Engineer: This site on a glutaredoxin domain-containing protein from Glutamicibacter mixes positively charged side chains with nonpolar patches and exposed backbone. How does an 80-residue minibinder satisfy all of that at once?

The target: MNVTVFTTTSCQKCRITKRKLDDAKIPYATIDASTKENEPLAAAIRARAEELNTPAEMPYVTVYDEHNVLIADWFSFRPDLINEHILEAN

The starting binder: SEEDEDEEELLVGFMEWLYKVKGEVDVEVIPEGDDILFRIGGVTYTFAEFVKAARKGKLPPKAQEIYRRFRDWYRRKKAS

Modelled complex:
Amino acid sequence: MNVTVFTTTSCQKCRITKRKLDDAKIPYATIDASTKENEPLAAAIRARAEELNTPAEMPYVTVYDEHNVLIADWFSFRPDLINEHILEAN
Amino acid sequence: SEEDEDEEELLVGFMEWLYKVKGEVDVEVIPEGDDILFRIGGVTYTFAEFVKAARKGKLPPKAQEIYRRFRDWYRRKKAS
């Protein structure tokens, strides 16, 4: 299981998302989507929010299985989805 | 002790609790740019303001009861 948290520079919801994962001892990657180098990524993230009919409110979180199949993705701090797709899935 | 608690850890717990009790308590979560605000009984707080006032017993009665309910839940969660 591969968890990635896409963040911006100053993001309270990003910090509490990472804090919940840290407290549960879940390894995750962090990608700062606010850098100039990552503008194409940030654009793709905004496009994904449009596909999901949800505001592009950071963080953006992705969960992939060991076969690189997307299990879930979401925006914002979602402790219910962290519990369901990350904590209880294992 | 409560005074030694990491505010960020407590905020995570508070947000998780609000998700579980959604519709049962008069708390509105308000995104404010990069921050989160809480409207409780018509008064808007940062989490730090809410906790500081709550610990001193200085919140309006309804907000003080919301804090007490949250802390009861949080204590049970940490004990399990």
């Amino acid at each position: 299981m591969n968890v990635t948290v896409f963040t911006t520079t100053s993001c309270q919801k990003c910090r509490i998302t990472k804090r919940k994962l840290d407290d549960a001892k879940i390894p995750y990657a962090t990608i700062d989507a606010s850098t100039k180098e990552n503008e194409p990524l940030a654009a793709a993230i905004r496009a994904r929010a449009e596909e999901l009919n949800t505001p592009a409110e950071m963080p953006y979180v992705t969960v992939y299985d060991e076969h690189n199949v997307l299990i879930a993705d979401w925006f914002s701090f979602r402790p219910d989805l962290i519990n369901e797709h990350i904590l209880e899935a294992n | 002790s409560e005074e030694d608690e990491d505010e960020e850890e407590l905020l995570v717990g508070f947000m998780e609790w609000l998700y579980k009790v959604k519709g049962e308590v008069d708390v509105e979560v308000i995104p404010e740019g990069d921050d989160i605000l809480f409207r409780i009984g018509g008064v808007t707080y940062t989490f730090a303001e809410f906790v500081k006032a709550a610990r001193k017993g200085k919140l309006p009665p309804k907000a003080q009861e919301i804090y007490r309910r949250f802390r009861d839940w949080y204590r049970r969660k940490k004990a399990s």

Analyst: It lays its first helix against the target's helices and reaches a loop toward the target's Ser10 and Gln12. The structures and binding effects discussed here all come from prediction, not measurement. Each variant is built on the running best and compared with it.

Engineer: What about E9Y+M15Y? Binder Glu9 forms a salt bridge with target Arg19, and binder Met15 rests on target Phe77.

Analyst: It scores far below the start, with no reliable bound arrangement. The lost charge or the bulkier ring beside target Phe77 could be responsible.

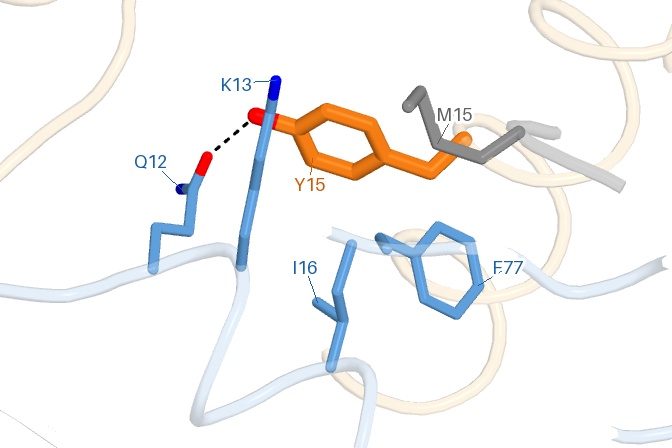
M15Y near target Gln12, Lys13, Ile16 and Phe77, with the old side chain gray, the new one orange and target residues blue. Throughout, dashed lines are the polar contacts of just the one model drawn; the text counts only contacts that most of the models share.

Engineer: And L11K+Y19F? Binder Leu11 lies against target Gln12 and Ile16, binder Tyr19 against target Arg78 and Asp80.

Analyst: The calculation strongly disfavors it and cannot place the binder convincingly. Lysine may suit a nonpolar contact on a positive surface poorly, though its effect isn't isolated.

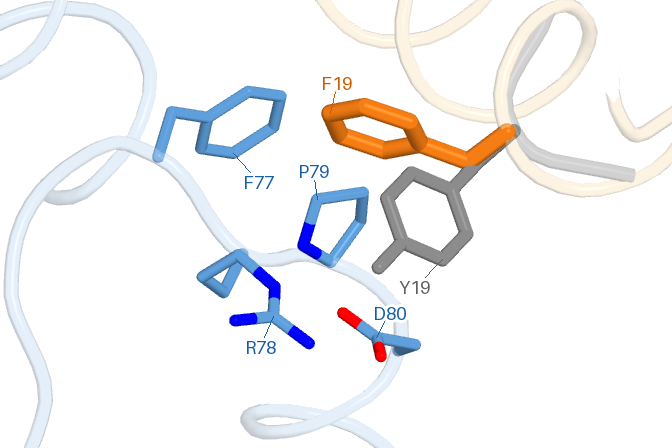
Y19F, overlaid on the earlier pose, with target Phe77, Arg78, Pro79 and Asp80.

Engineer: E8A+L11F changes that leucine too, along with binder Glu8, which pairs with target Arg15 and Arg19.

Analyst: Binding is predicted to weaken sharply, and the docking is uncertain. Alanine cannot form salt bridges, and phenylalanine may crowd the leucine's space.

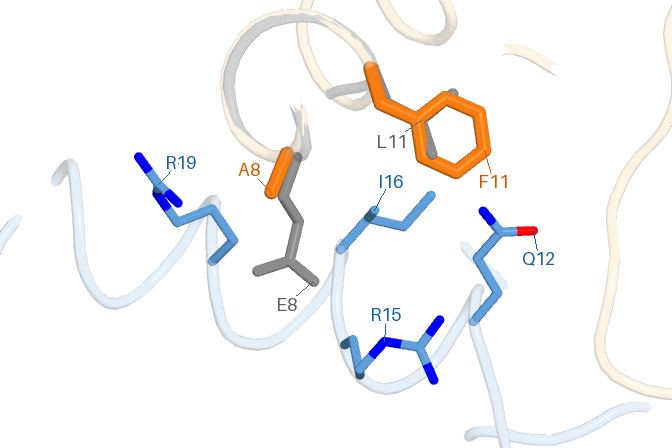
E8A+L11F, overlaid on the earlier pose, with target Gln12, Arg15, Ile16 and Arg19.

Engineer: Take V12E+Y19A. Binder Val12 nestles among target Ile16, Arg19 and Lys20, while binder Tyr19 covers target Arg78 and Asp80.

Analyst: That scores far lower, without a trustworthy complex. Burying a charge and removing a large side chain could each be costly.

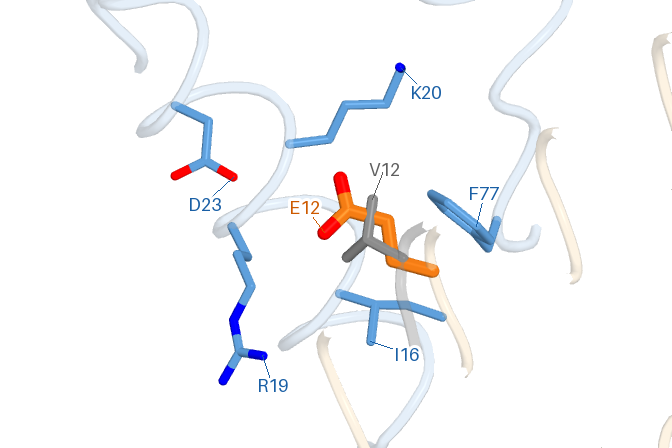
V12E with target Ile16, Arg19, Lys20, Asp23 and Phe77.

Engineer: E8N+I36Y? Binder Glu8 bridges to the target arginines. On the second strand, binder Ile36 touches target Gln12 and Lys13, with a backbone hydrogen bond to the glutamine.

Analyst: This pair is heavily disfavored, and no dependable pose emerges. I can't separate the missing charge from the added bulk.

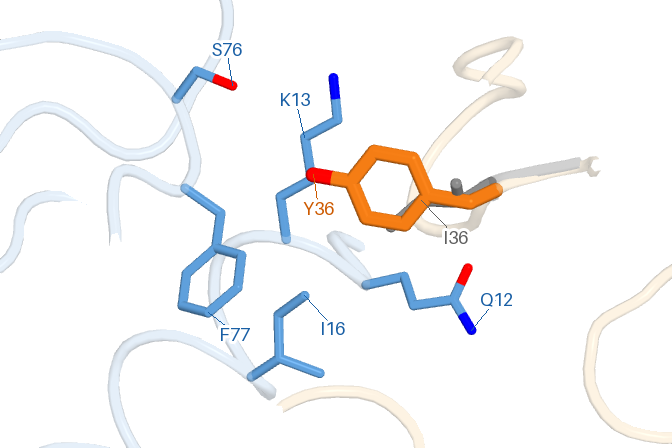
I36Y, overlaid on the earlier pose, with target Gln12, Lys13, Ile16, Ser76 and Phe77.

Engineer: D6E+E8Q lengthens binder Asp6, a loop residue paired with target Arg19, and neutralizes the neighboring binder Glu8.

Analyst: It scores far below the start, its placement unresolved. Glutamine keeps roughly glutamate's shape, so charge at binder position 8 is a suspect, although position 6 changes too.

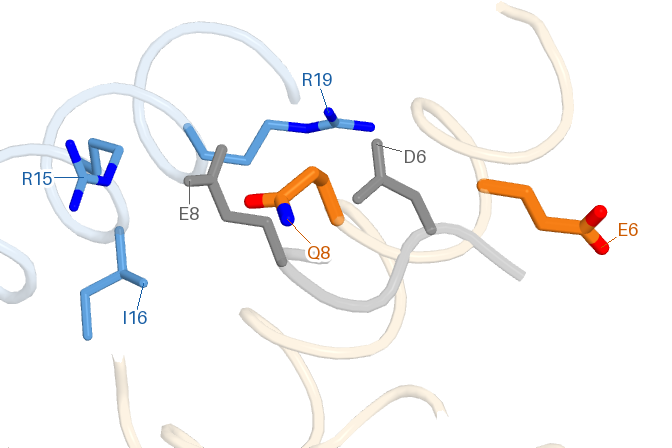
D6E+E8Q with target Arg15, Ile16 and Arg19.

Engineer: What does E9R do? Binder Glu9 pairs with target Arg19 but also sits near the like charge of target Asp23.

Analyst: The score is about level, so the start remains the running best. Binder Arg9 pairs with target Asp23 and lies close to target Arg19, apparently trading one attraction and repulsion for another.

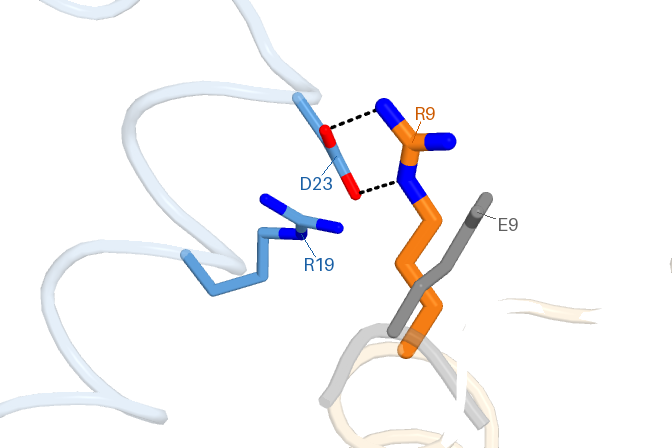
E9R with target Arg19 and Asp23.

Engineer: And V12D alone, at the binder valine among target Ile16, Arg19 and Lys20?

Analyst: It is predicted to weaken binding greatly, leaving no credible pose. Despite the positive neighbors, this position probably needs nonpolar contact with the isoleucine and the carbon stems of the basic residues. That fits the glutamate variant too.

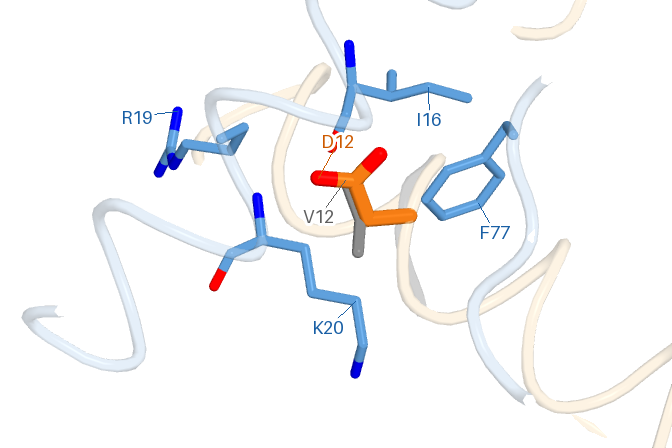
V12D, overlaid on the earlier pose, with target Ile16, Arg19, Lys20 and Phe77.

Engineer: D35N? Binder Asp35, on the second strand, only grazes target Gln12.

Analyst: The calculation is essentially indifferent, and the mutation isn't kept. The asparagine is just as peripheral, and the salt bridge from binder Glu8 to target Arg19 disappears without evident cost.

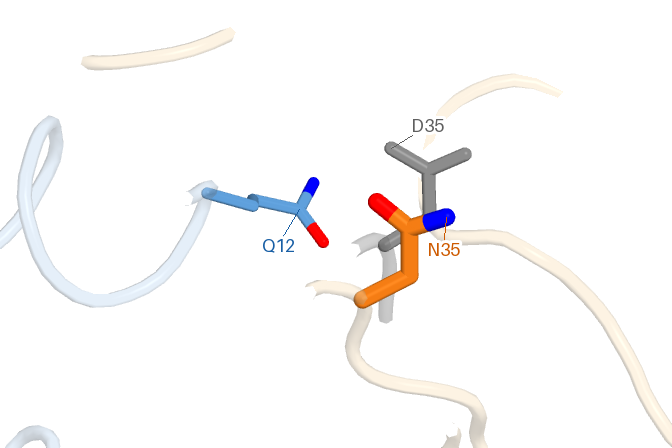
D35N with target Gln12.

Engineer: E8D+E16D shortens two helix acids. Binder Glu8 reaches target Arg15 and Arg19. Binder Glu16 pairs with target Lys20, touches target Pro79 and hydrogen-bonds to target Asn83.

Analyst: It scores above the start and becomes the running best. Binder Asp8 keeps target Arg15 and touches target Ile16, while binder Asp16 keeps only target Lys20. The binder's Val12 gains target Phe77, and its Gly33 and Asp34 gain backbone hydrogen bonds to target Lys13. Shorter acids may let the binder seat differently, but neither earns the credit alone.

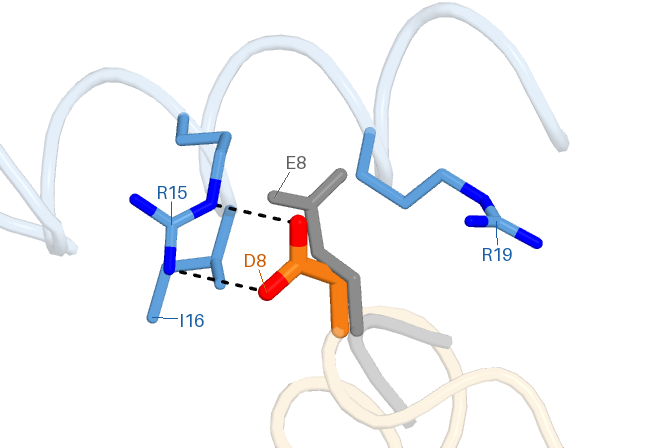
E8D with target Arg15, Ile16 and Arg19.

Engineer: Now G33W+D34W, in the loop. Besides those bonds to target Lys13, binder Asp34 touches target Cys11 and Met58 and bonds to the backbone of target Gln12 and Met58.

Analyst: The variant is disfavored. Both tryptophans merely brush the target, and the original hydrogen bonds vanish, although binder Glu32 picks one up with target Lys13. The rings probably keep the loop from approaching closely.

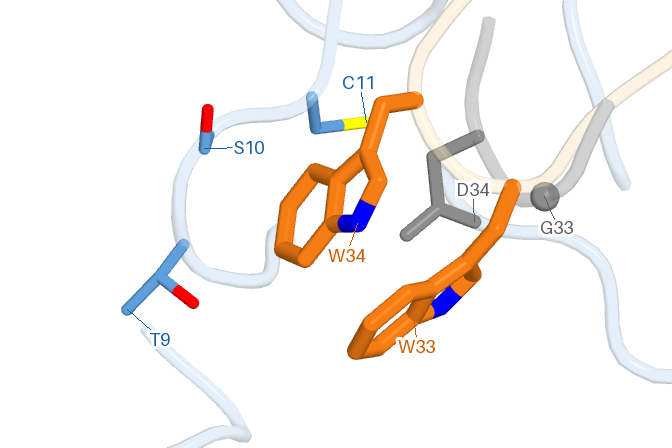
G33W+D34W with target Thr9, Ser10 and Cys11, the old binder overlaid on the new pose.

Engineer: D8N by itself? Binder Asp8 touches target Ile16 and pairs with target Arg15.

Analyst: Predicted binding weakens drastically, and the binder finds no reliable placement. Size hardly changes, so negative charge likely matters here, consistent with every earlier neutral replacement at this position.

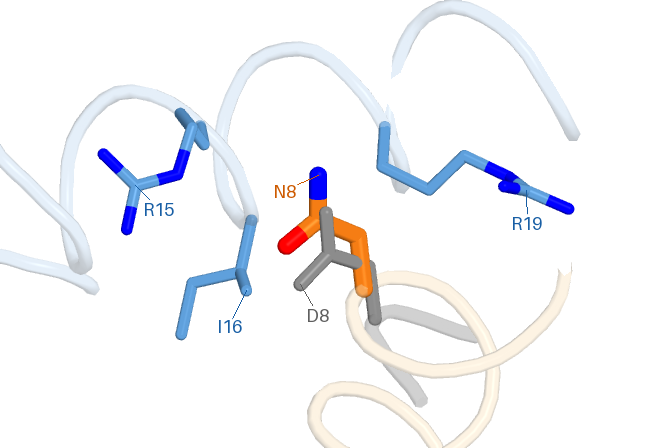
D8N with target Arg15, Ile16 and Arg19.

Engineer: What of D34N+Y74F? Binder Asp34 holds the loop against target Cys11, Gln12, Lys13 and Met58. Binder Tyr74, in the third helix, has no consistent target contact.

Analyst: This scores below the running best. Binder Asn34 retains the hydrogen bonds and binder Phe74 stays off the interface, but nonpolar contacts with target Met58, Phe77 and Pro79 slip. Which mutation causes that is unclear.

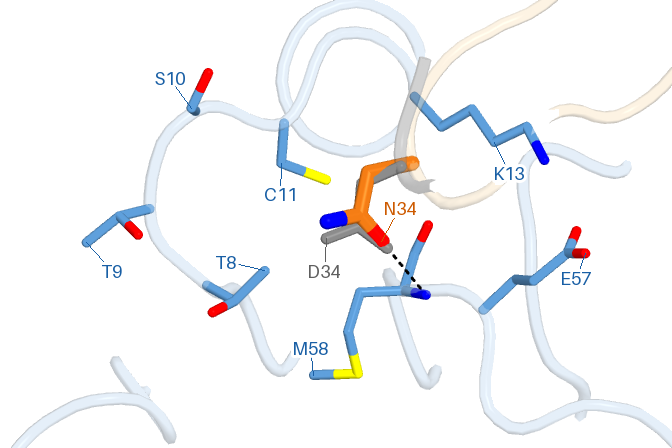
D34N with target Thr8, Thr9, Ser10, Cys11, Lys13, Glu57 and Met58.

Engineer: L11N+M15V alters the binder leucine against target Gln12 and Ile16, and the binder methionine against target Phe77.

Analyst: The calculation disfavors it severely and yields no convincing complex. Asparagine is polar and valine short, so either could undercut the nonpolar contact.

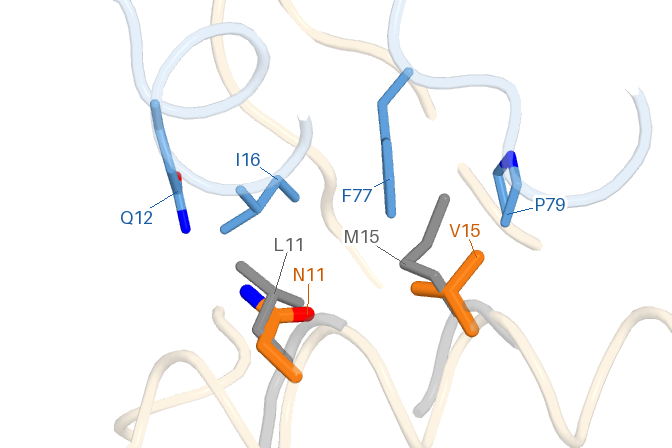
L11N+M15V with target Gln12, Ile16, Phe77 and Pro79.

Engineer: How does D35N fare on this running best, where binder Asp35 touches target Gln12 and hydrogen-bonds to its backbone?

Analyst: Here it is predicted to weaken binding. Asparagine keeps both interactions, yet contacts with target Glu57, Phe77 and Pro79 drop away elsewhere. The local contacts don't explain it, but the position may be more sensitive once engaged.

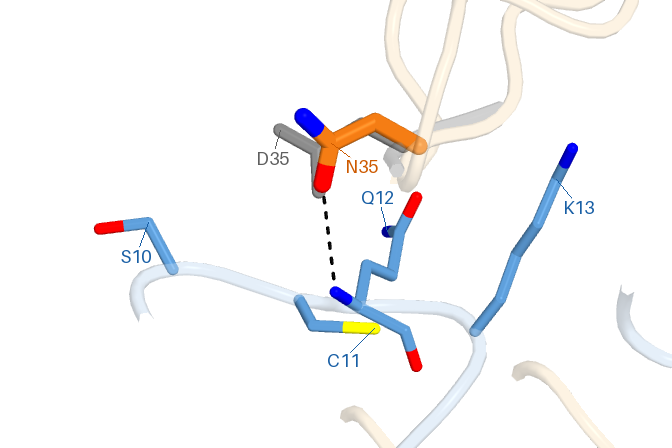
D35N with target Ser10, Cys11, Gln12 and Lys13.

Engineer: V12D+D34R? Binder Val12 touches target Ile16, Arg19, Lys20 and Phe77, and binder Asp34 sits against target Cys11 and Met58.

Analyst: It scores far lower, with no settled pose. V12D alone did likewise on the start, so this says little about the arginine.

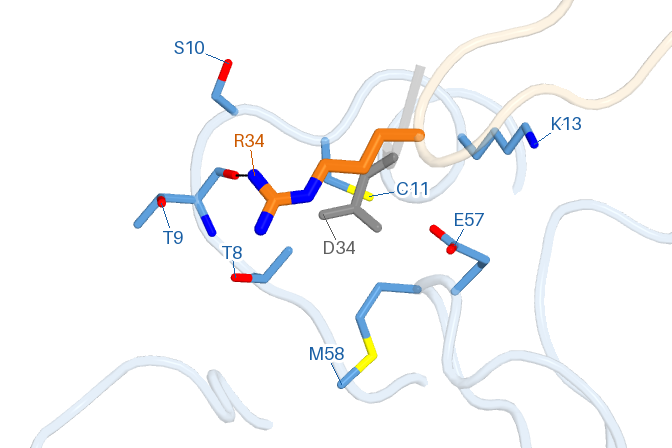
D34R with target Thr8, Thr9, Ser10, Cys11, Lys13, Glu57 and Met58.

Engineer: D6Q+E9T neutralizes binder Asp6 and Glu9, both paired with target Arg19.

Analyst: Predicted binding is about unchanged, and the running best stands. Binder Gln6 hydrogen-bonds to target Arg19, and binder Thr9 to target Asp23. Those bonds and the relieved repulsion from the aspartate may offset the lost salt bridges.

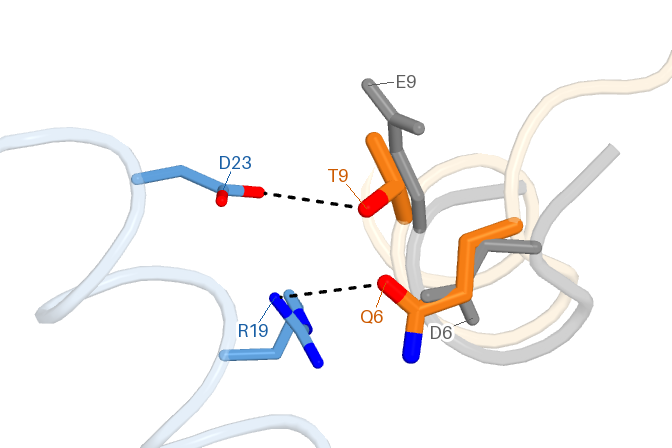
D6Q+E9T with target Arg19 and Asp23.

Engineer: And Y19L? Binder Tyr19 now hydrogen-bonds to target Arg78 and leans on target Pro79 and Asp80.

Analyst: The calculation favors it, making it the running best. Binder Leu19 keeps the proline and aspartate contacts without the hydrogen bond. It may fit more comfortably, though contacts elsewhere thin out and don't explain the gain.

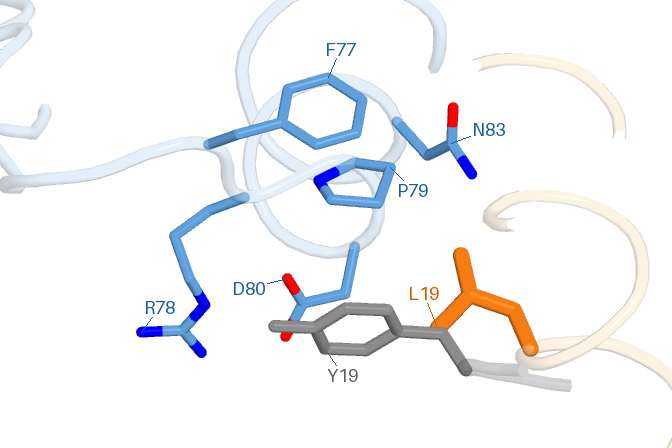
Y19L with target Phe77, Arg78, Pro79, Asp80 and Asn83.

Engineer: P31S+D34N? Binder Pro31, on the first strand, makes a backbone hydrogen bond to target Lys13. Binder Asp34 now only skims target Gln12 and Lys13.

Analyst: It scores far above the running best and replaces it. Binder Ser31 hydrogen-bonds to target Lys13 and Glu57. Binder Asn34 touches target Cys11 and bonds to the backbone of target Gln12, Lys13 and Met58. Serine adds a hydroxyl and may free the loop to settle. D34N also appeared in a disfavored pair, so the credit belongs to this combination.

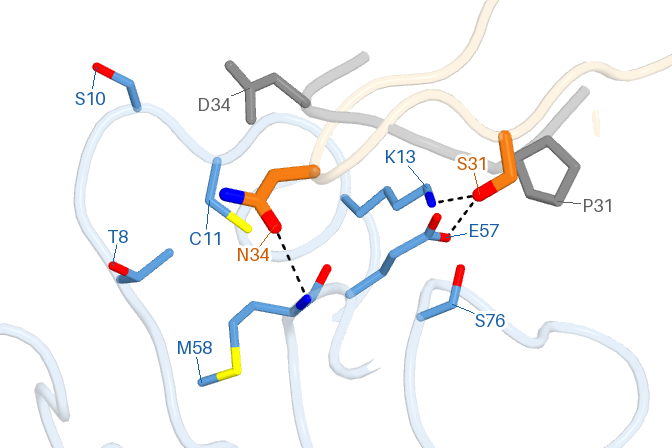
P31S+D34N with target Thr8, Ser10, Cys11, Lys13, Glu57, Met58 and Ser76.

Engineer: Which design is best overall?

Analyst: That last one, carrying E8D+E16D+Y19L+P31S+D34N. It scores far above the start, with a confidently predicted interface.

Its sequence: SEEDEDEDELLVGFMDWLLKVKGEVDVEVISEGNDILFRIGGVTYTFAEFVKAARKGKLPPKAQEIYRRFRDWYRRKKAS

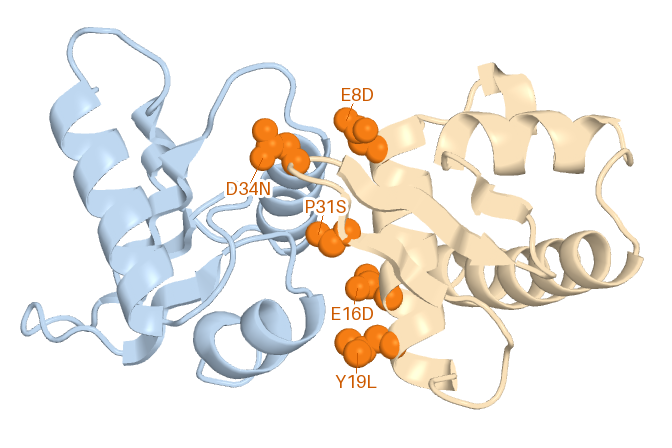
The final complex, with the target pale blue, the binder pale orange and side chains that differ from the start as orange spheres.

Engineer: So what does this target want from a binder?

Analyst: On the binder's helix, the predictions favor an acid at position 8 facing target Arg15, and a nonpolar Val12 against target Ile16. The short acids at binder positions 8 and 16 are favored as a pair, the latter meeting target Lys20. Binder Leu11 and Met15 cover target Ile16 and Phe77 and look worth keeping, though neither was changed alone. At binder position 19, leucine is favored over tyrosine beside target Pro79. Binder positions 6 and 9 appear more tolerant.

Around the loop, the predictions favor compact residues that hydrogen-bond to target Gln12, Lys13, Glu57 and Met58: the binder's Ser31, Gly33, Asn34 and Asp35, with its Ile36 alongside. They argue against neutralizing binder position 8, putting an acid at position 12, or filling the loop with bulky rings.